Designing a minibinder against a bacterial sugar enzyme

The target is bacterial mannose-1-phosphate guanylyltransferase/mannose-6-phosphate isomerase.

Target sequence: MTSPTSRIDEPEIYTEQRPWGGFERFTWNEQSTVKIIHVAPGQRLSLQRHRHRDELWVALDPGAVFEVAGERIEPEVGRRVMIRAGQTHRMSSSGPAVRVLEIAFGHFDEDDIERLEDSYGRV

Starting binder sequence: GIRFTEDDPKIGKLTVEITLDPETKTETIVIEFIVREPDGSRTLVTNTIILTKDGPSAKLVQEKLN

Predicted starting complex, target first:
Amino acid sequence: MTSPTSRIDEPEIYTEQRPWGGFERFTWNEQSTVKIIHVAPGQRLSLQRHRHRDELWVALDPGAVFEVAGERIEPEVGRRVMIRAGQTHRMSSSGPAVRVLEIAFGHFDEDDIERLEDSYGRV
Amino acid sequence: GIRFTEDDPKIGKLTVEITLDPETKTETIVIEFIVREPDGSRTLVTNTIILTKDGPSAKLVQEKLN
Repeated sequence: MTSPTSRIDEPEIYTEQRPWGGFERFTWNEQSTVKIIHVAPGQRLSLQRHRHRDELWVALDPGAVFEVAGERIEPEVGRRVMIRAGQTHRMSSSGPAVRVLEIAFGHFDEDDIERLEDSYGRV
Repeated sequence: GIRFTEDDPKIGKLTVEITLDPETKTETIVIEFIVREPDGSRTLVTNTIILTKDGPSAKLVQEKLN
């Protein structure tokens, strides 16, 4: 009998709809949390900060806008930005519907999310 | 396709590859990185996401390297 040195999972994909779009979550807290975030045309998410995890964002479609630590970035498809624990960040669309790959490293904890600005209630 | 490797001081080497089959319109995303466990061992983590017109699927492989 073989002794397993690897683990293979086919996780159930979680999907959620939000006023700004939605996301699919492919892996949750298995050494990483992996999502595809769908930002509807012209929409933006809330400005957030996390204390205990780093995240990588990879632009999958043209038109994404990343705001990280107060700096605005308009990535080409395939460009990415690493977001360190403690940095403020927000994702938006400059016009078209866009997808962003998000890879969160370590443990994802909902209590670790600090929302700093409500995208839908203040101008 | 899109392919990049990051050498991150905290996460280490991370590889992402995104390919599109234009005939089937199937996108495949492969994310690979190494986690250093508290006991000093290393685990290779591979996420494969396949996006088809019939919906997404995912596969996670974790392989101990020591």

However plausible they seem, the structures and binding effects described here are computed predictions, not measurements.

1. What happens when the binder's alanine 58 is mutated to arginine? Binding is predicted to stay about the same, so the starting design remains the parent, the best design so far and the basis for the next variant. Ala58 rests against the target's Pro11 and Phe26. Arginine keeps both contacts, reaches target Ile13 and Thr27, hydrogen-bonds to the Phe26 backbone and forms a salt bridge with target Glu30. These gains may be offset by the loss of hydrogen bonds from binder Asn47 to target Thr27 and from binder Gln62 to target Glu30.

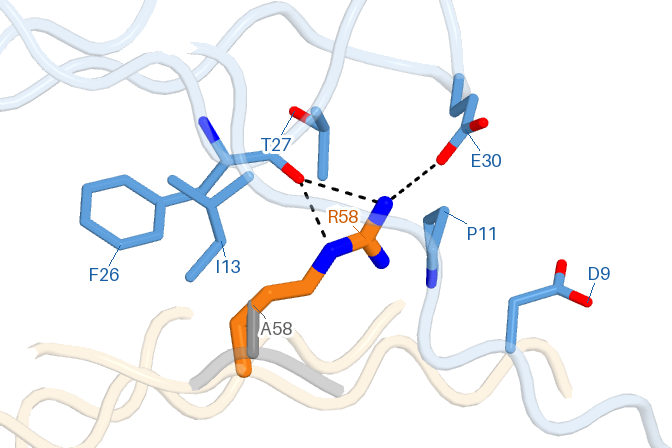
Alanine 58 (gray) to arginine (orange), with the target's Pro11, Ile13, Phe26, Thr27 and Glu30 in blue. These views use one predicted model apiece and draw its polar contacts as dashes; the text follows the consensus of the predictions, so the two can differ.

2. What does changing glutamate 6 to isoleucine do in the binder's first strand? The predicted effect is neutral, and the parent is kept. A salt bridge with target Arg80 gives way to a nonpolar contact with target Leu56, which suggests that the two interactions are of similar worth here.

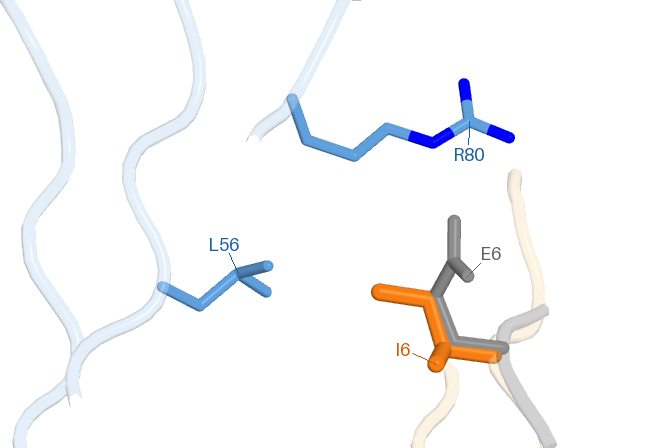
Glutamate 6 to isoleucine, beside target Leu56 and Arg80.

3. How does the binder respond to glutamine 62 to arginine, in its fifth strand? The mutation is predicted to impair binding and is dropped. The backbone hydrogen bond with target Arg7 survives, but the hydrogen bond to target Glu30 goes, and the new positive charge lies near that of Arg7. Repulsion is a plausible cause, although binder Glu37, Asn47 and Ala58 also lose their respective contacts with target Gln31, Thr27 and Pro11.

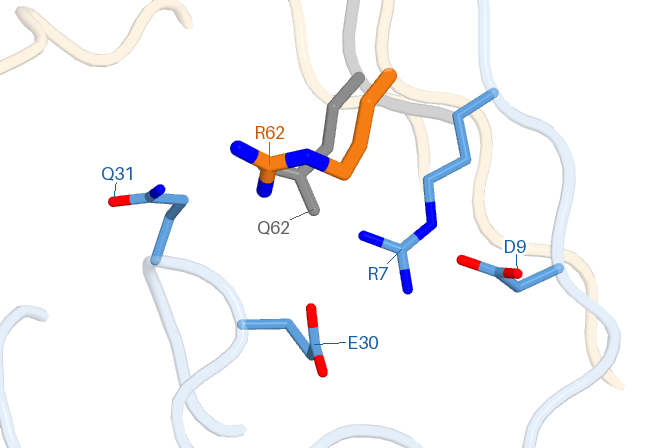
Glutamine 62 to arginine, with target Arg7, Asp9, Glu30 and Gln31.

4. What comes of valine 45 to lysine, in the binder's fourth strand? It is computed to be neither favorable nor unfavorable, and the parent stands. Valine lies against target Gln31, whereas lysine engages target Glu30 through a salt bridge and a hydrogen bond to its backbone. Among other shifts, binder Gln62 loses its own hydrogen bond to Glu30, so the target residue may simply be changing partners.

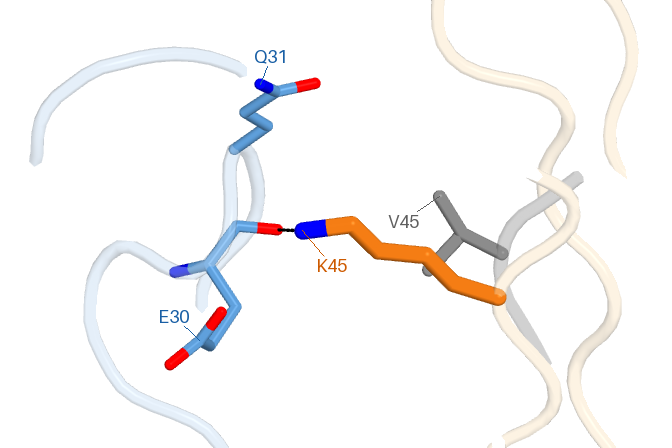
Valine 45 to lysine, near target Glu30 and Gln31.

5. What is the effect of proline 56 to methionine, in the binder's fifth strand? This variant is predicted to destabilize the complex greatly and is discarded. In the parent, Pro56 nestles against target Ile13 and Phe26. The variant cannot be placed reliably on the target, so its contacts are unknown. Proline's compact ring may fit this patch, or restrain the binder's backbone, in a way that flexible methionine cannot.

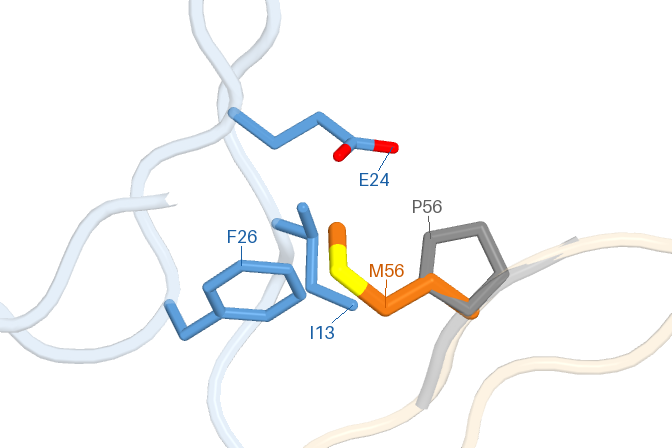
Proline 56 to methionine, overlaid on the parent's pose, with target Ile13, Glu24 and Phe26.

6. Further along that strand, what about valine 61 to methionine? Predicted binding is essentially unchanged, and valine stays. Both side chains lean on target Ile8, and the longer one finds no new partner. A small hydrophobic residue seems sufficient for this contact.

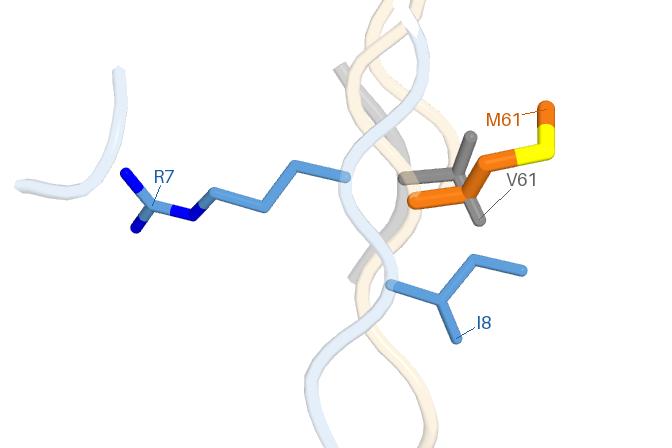
Valine 61 to methionine, alongside target Arg7 and Ile8.

7. How does the binder fare with glutamine 62 to isoleucine? The mutation is predicted to improve binding, and this variant becomes the parent. Isoleucine retains the backbone hydrogen bond with target Arg7 but gives up the one to target Glu30, and binder Glu37 loses its hydrogen bond to target Gln31. No new contact explains the gain. Isoleucine branches close to the backbone and tends to favor strands, so it may steady the pairing with the target without bringing a charge near Arg7 or Glu30.

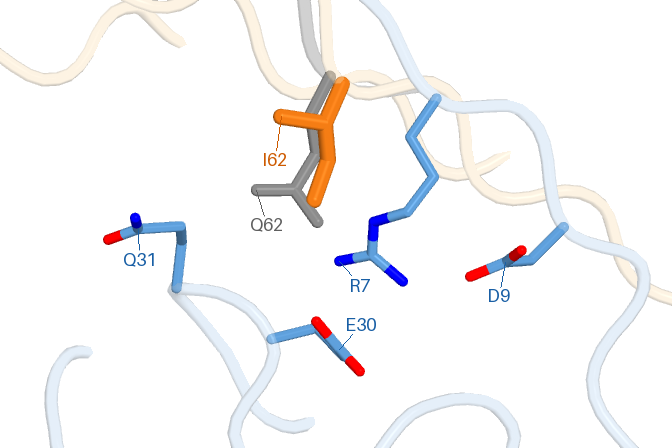
Glutamine 62 to isoleucine, with target Arg7, Asp9, Glu30 and Gln31.

8. What follows from aspartate 8 to asparagine, in the binder's first strand? The predicted effect is negative, so aspartate is retained. Asp8 forms a salt bridge with target Arg84, while asparagine only grazes target Asp54, Met82 and Phe105. Binder Phe33 also slips away from Phe105. Because aspartate and asparagine are so alike in size, the missing charge is the likeliest cause.

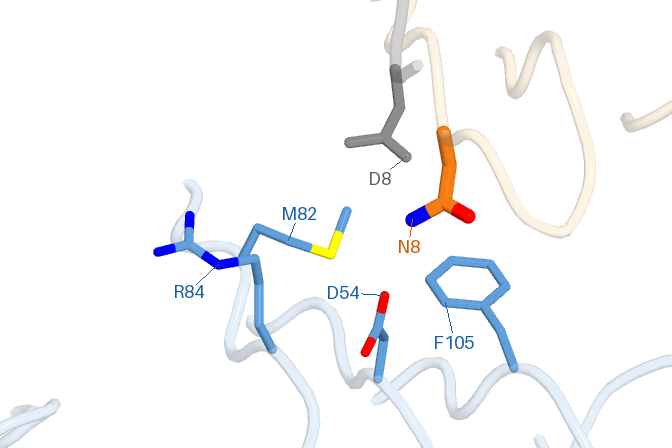
Aspartate 8 to asparagine, among target Asp54, Met82, Arg84 and Phe105.

9. What happens near the binder's amino terminus with isoleucine 2 to serine? It is predicted to diminish binding and is not carried forward. Isoleucine covers target Val77 and Gly78, but the small, polar serine scarcely reaches Gly78. Binder Glu6 and Lys10 also fit less closely against target Arg80 and Asp54, respectively. Nonpolar bulk at position 2 may help seat this side of the binder.

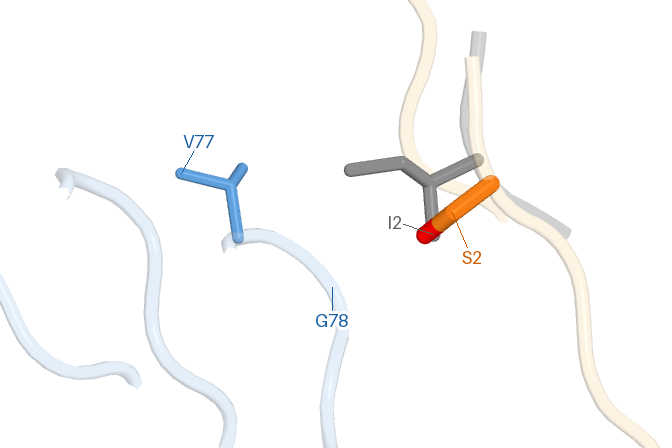
Isoleucine 2 to serine, next to target Val77 and Gly78.

10. What does leucine 60 to arginine do in the binder's fifth strand? The complex is predicted to be about as stable as before, and leucine remains. Leu60 lies against target Thr27 and Glu30, with a backbone hydrogen bond to target Asp9. Arginine preserves that bond, contacts target Pro11 and forms salt bridges with Asp9 and Glu30. However, it also approaches the positive target Arg7, while binder Phe33, Asn47 and Ala58 lose contacts, which may cancel the benefit.

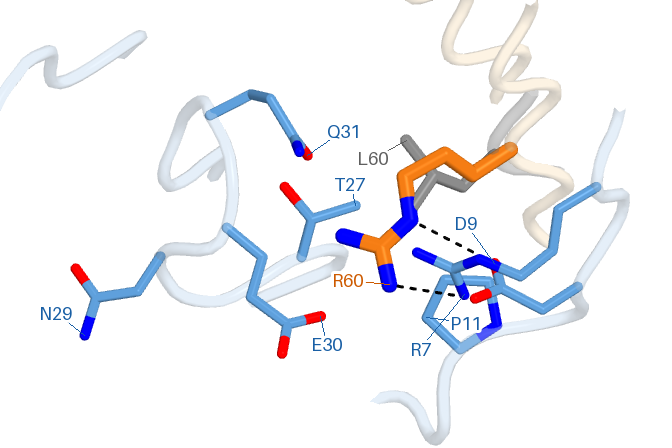
Leucine 60 to arginine, with target Arg7, Asp9, Pro11, Thr27 and Glu30.

11. How does the neighboring mutation, lysine 59 to tyrosine, turn out? It is computed to be unfavorable and is set aside. Lysine lies along target Ile8, whereas tyrosine meets target Glu10 instead. Binder Glu37 regains its hydrogen bond to target Gln31, evidently without making up the difference. An aromatic ring beside an acidic residue may be a poor exchange for lysine's hydrocarbon stem against a nonpolar one.

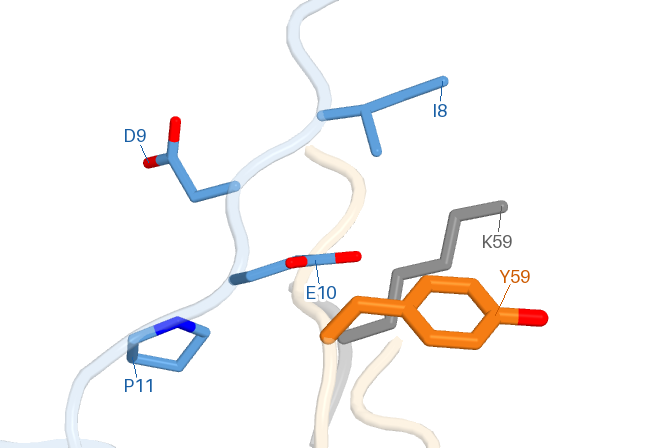
Lysine 59 to tyrosine, beside target Ile8, Asp9, Glu10 and Pro11.

12. What results from mutating the binder's isoleucine 62 to aspartate? The change is predicted to impair binding severely, and isoleucine is kept. Aspartate maintains the backbone hydrogen bond with target Arg7 and even adds a salt bridge to it, but sits near the negative target Glu30. Binder Asn47 and Leu60 lose contacts with target Thr27, as does binder Phe33 with target Phe105. Repulsion and aspartate's poor fit to strands probably outweigh the salt bridge.

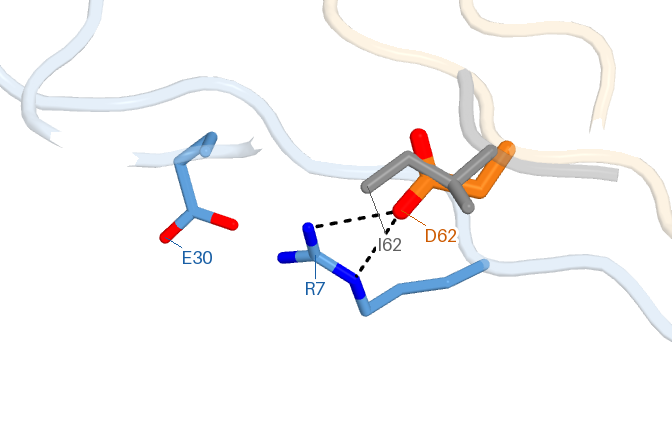
Isoleucine 62 to aspartate, with target Arg7 and Glu30.

13. What about isoleucine 29 to leucine, in the binder's third strand? No appreciable change in binding is predicted, so the parent continues. Isoleucine only skims target Ile36 and Leu101, and leucine settles more fully against Leu101. Meanwhile binder Ile31 loses contact with target Val34, and binder Glu37 bonds to target Gln31. The mutation seems mostly to redistribute hydrophobic contact.

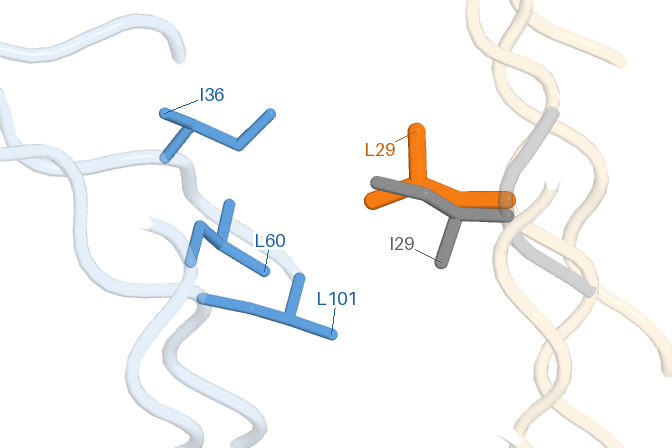
Isoleucine 29 to leucine, near target Ile36, Leu60 and Leu101.

14. In the binder's second strand, what is the effect of isoleucine 18 to methionine? It is computed to be neutral and is not adopted. Isoleucine lies at the fringe of target Val58 and Leu60, and methionine is similarly marginal near target Leu60 and Arg99. Small adjustments elsewhere include binder Ile2 reaching target Leu60. Neither side chain at position 18 appears engaged enough to matter much.

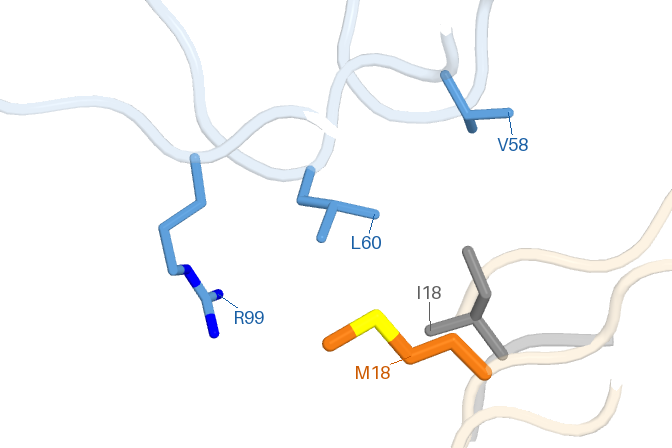
Isoleucine 18 to methionine, with target Val58, Leu60 and Arg99.

15. How does the binder respond to isoleucine 2 to glutamate? The mutation is predicted to destabilize the complex, and the parent stays. Close contact with target Val77 and Gly78 dwindles to a faint touch on Gly78, and no salt bridge forms in return. Taken with the serine variant, this suggests that the target loop prefers a hydrophobic partner to a polar one, short or long.

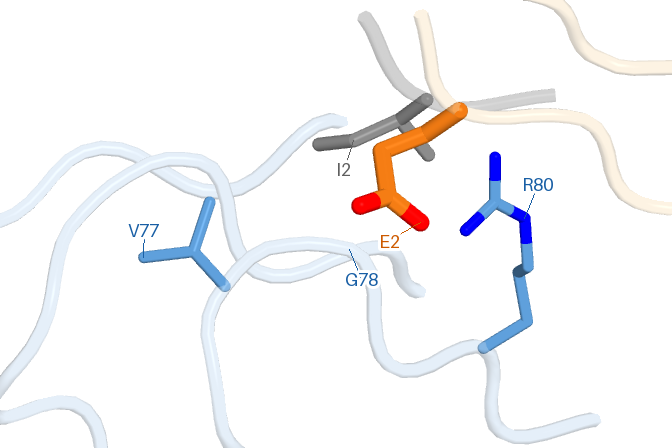
Isoleucine 2 to glutamate, beside target Val77, Gly78 and Arg80.

16. What happens near the binder's carboxyl terminus with lysine 64 to glutamine? Predicted binding holds roughly level, and lysine is retained. Glutamine sits less snugly against target Thr5 but keeps the backbone hydrogen bond to it, and binder Glu37 gains a hydrogen bond to target Gln31. Lysine's charge appears to contribute little here.

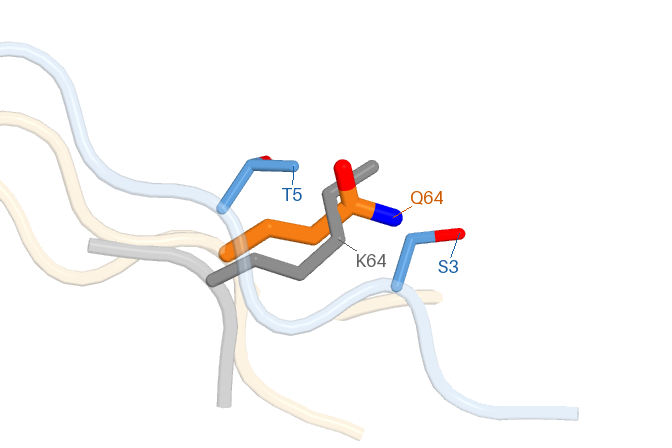
Lysine 64 to glutamine, near target Ser3 and Thr5.

17. What comes of changing the binder's isoleucine 62 to glutamate? The predicted effect is strongly negative, and the variant is dropped. Glutamate keeps the backbone hydrogen bond with target Arg7, lies against that residue and forms a salt bridge with it, yet also brings like charge close to target Glu30. Binder Glu6, Phe33 and Asn47 lose contacts as well. Since both acidic side chains fare badly despite their different lengths, charge is the likely shared problem.

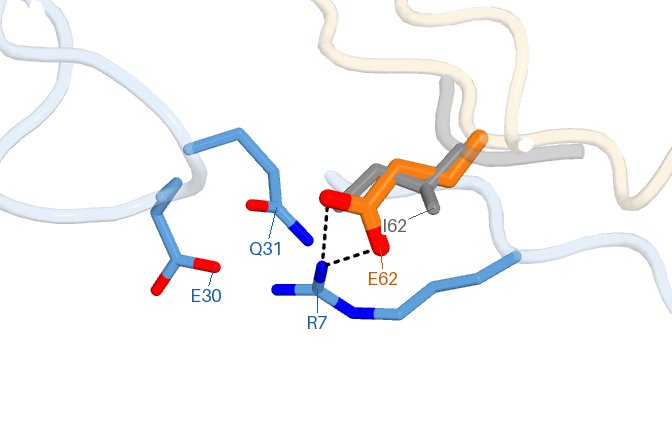
Isoleucine 62 to glutamate, with target Arg7, Glu30 and Gln31.

18. What does phenylalanine 33 to histidine do in the binder's third strand? It is predicted to boost binding, and the variant becomes the parent. Phenylalanine contacts target Gln31, Ser32 and Phe105, while histidine keeps only Phe105, so the contacts alone do not explain the gain. A smaller, more polar ring may be easier to accommodate beside Gln31 and Ser32 while still offering Phe105 an aromatic partner.

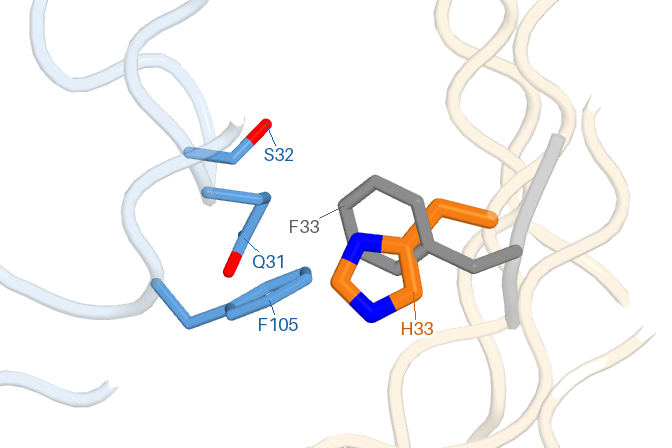
Phenylalanine 33 to histidine, beside target Gln31, Ser32 and Phe105.

The best design overall carries glutamine 62 to isoleucine and phenylalanine 33 to histidine. Together they are predicted to improve binding greatly over the starting design, and the interface is modelled with confidence.

Final binder sequence: GIRFTEDDPKIGKLTVEITLDPETKTETIVIEHIVREPDGSRTLVTNTIILTKDGPSAKLVIEKLN

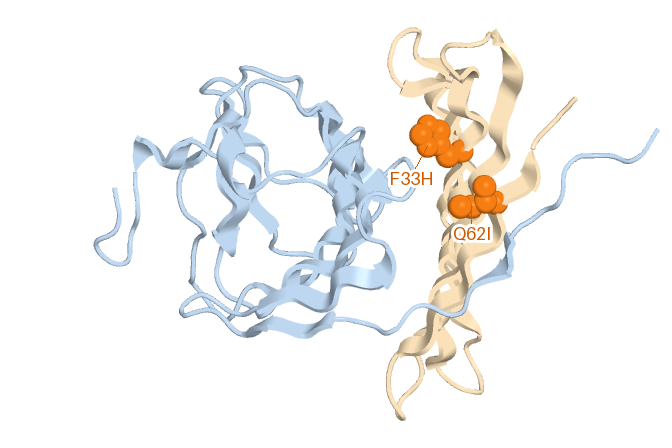
The whole final complex, with the target in pale blue, the binder in pale orange and the binder's His33 and Ile62 side chains as orange spheres.

What, then, does this target want from a binder? The predictions favor a strand that pairs its backbone with target Arg7 and Asp9, here through binder Ile62 and Leu60. At position 62, uncharged, strand-favoring isoleucine does best of the residues tried. The predictions also favor a hydrophobic side chain at binder position 2 against target Val77 and Gly78, proline at 56 against target Ile13 and Phe26, a negative charge at 8 facing target Arg84, lysine at 59 along target Ile8, and histidine at 33 beside target Phe105. Binder Phe4, Ile11, Leu14, Ile31, Ile49 and Leu51 supply further hydrophobic contact in the model, though no variant tests them.

The predictions argue against a charge of either sign at binder position 62, where target Arg7 and Glu30 are both close. They also disfavor polar residues at 2, neutralizing 8, methionine at 56 and tyrosine at 59. New salt bridges from binder positions 45, 58 and 60 bring no predicted gain, and each comes with losses elsewhere, so an added contact is best judged together with what it displaces.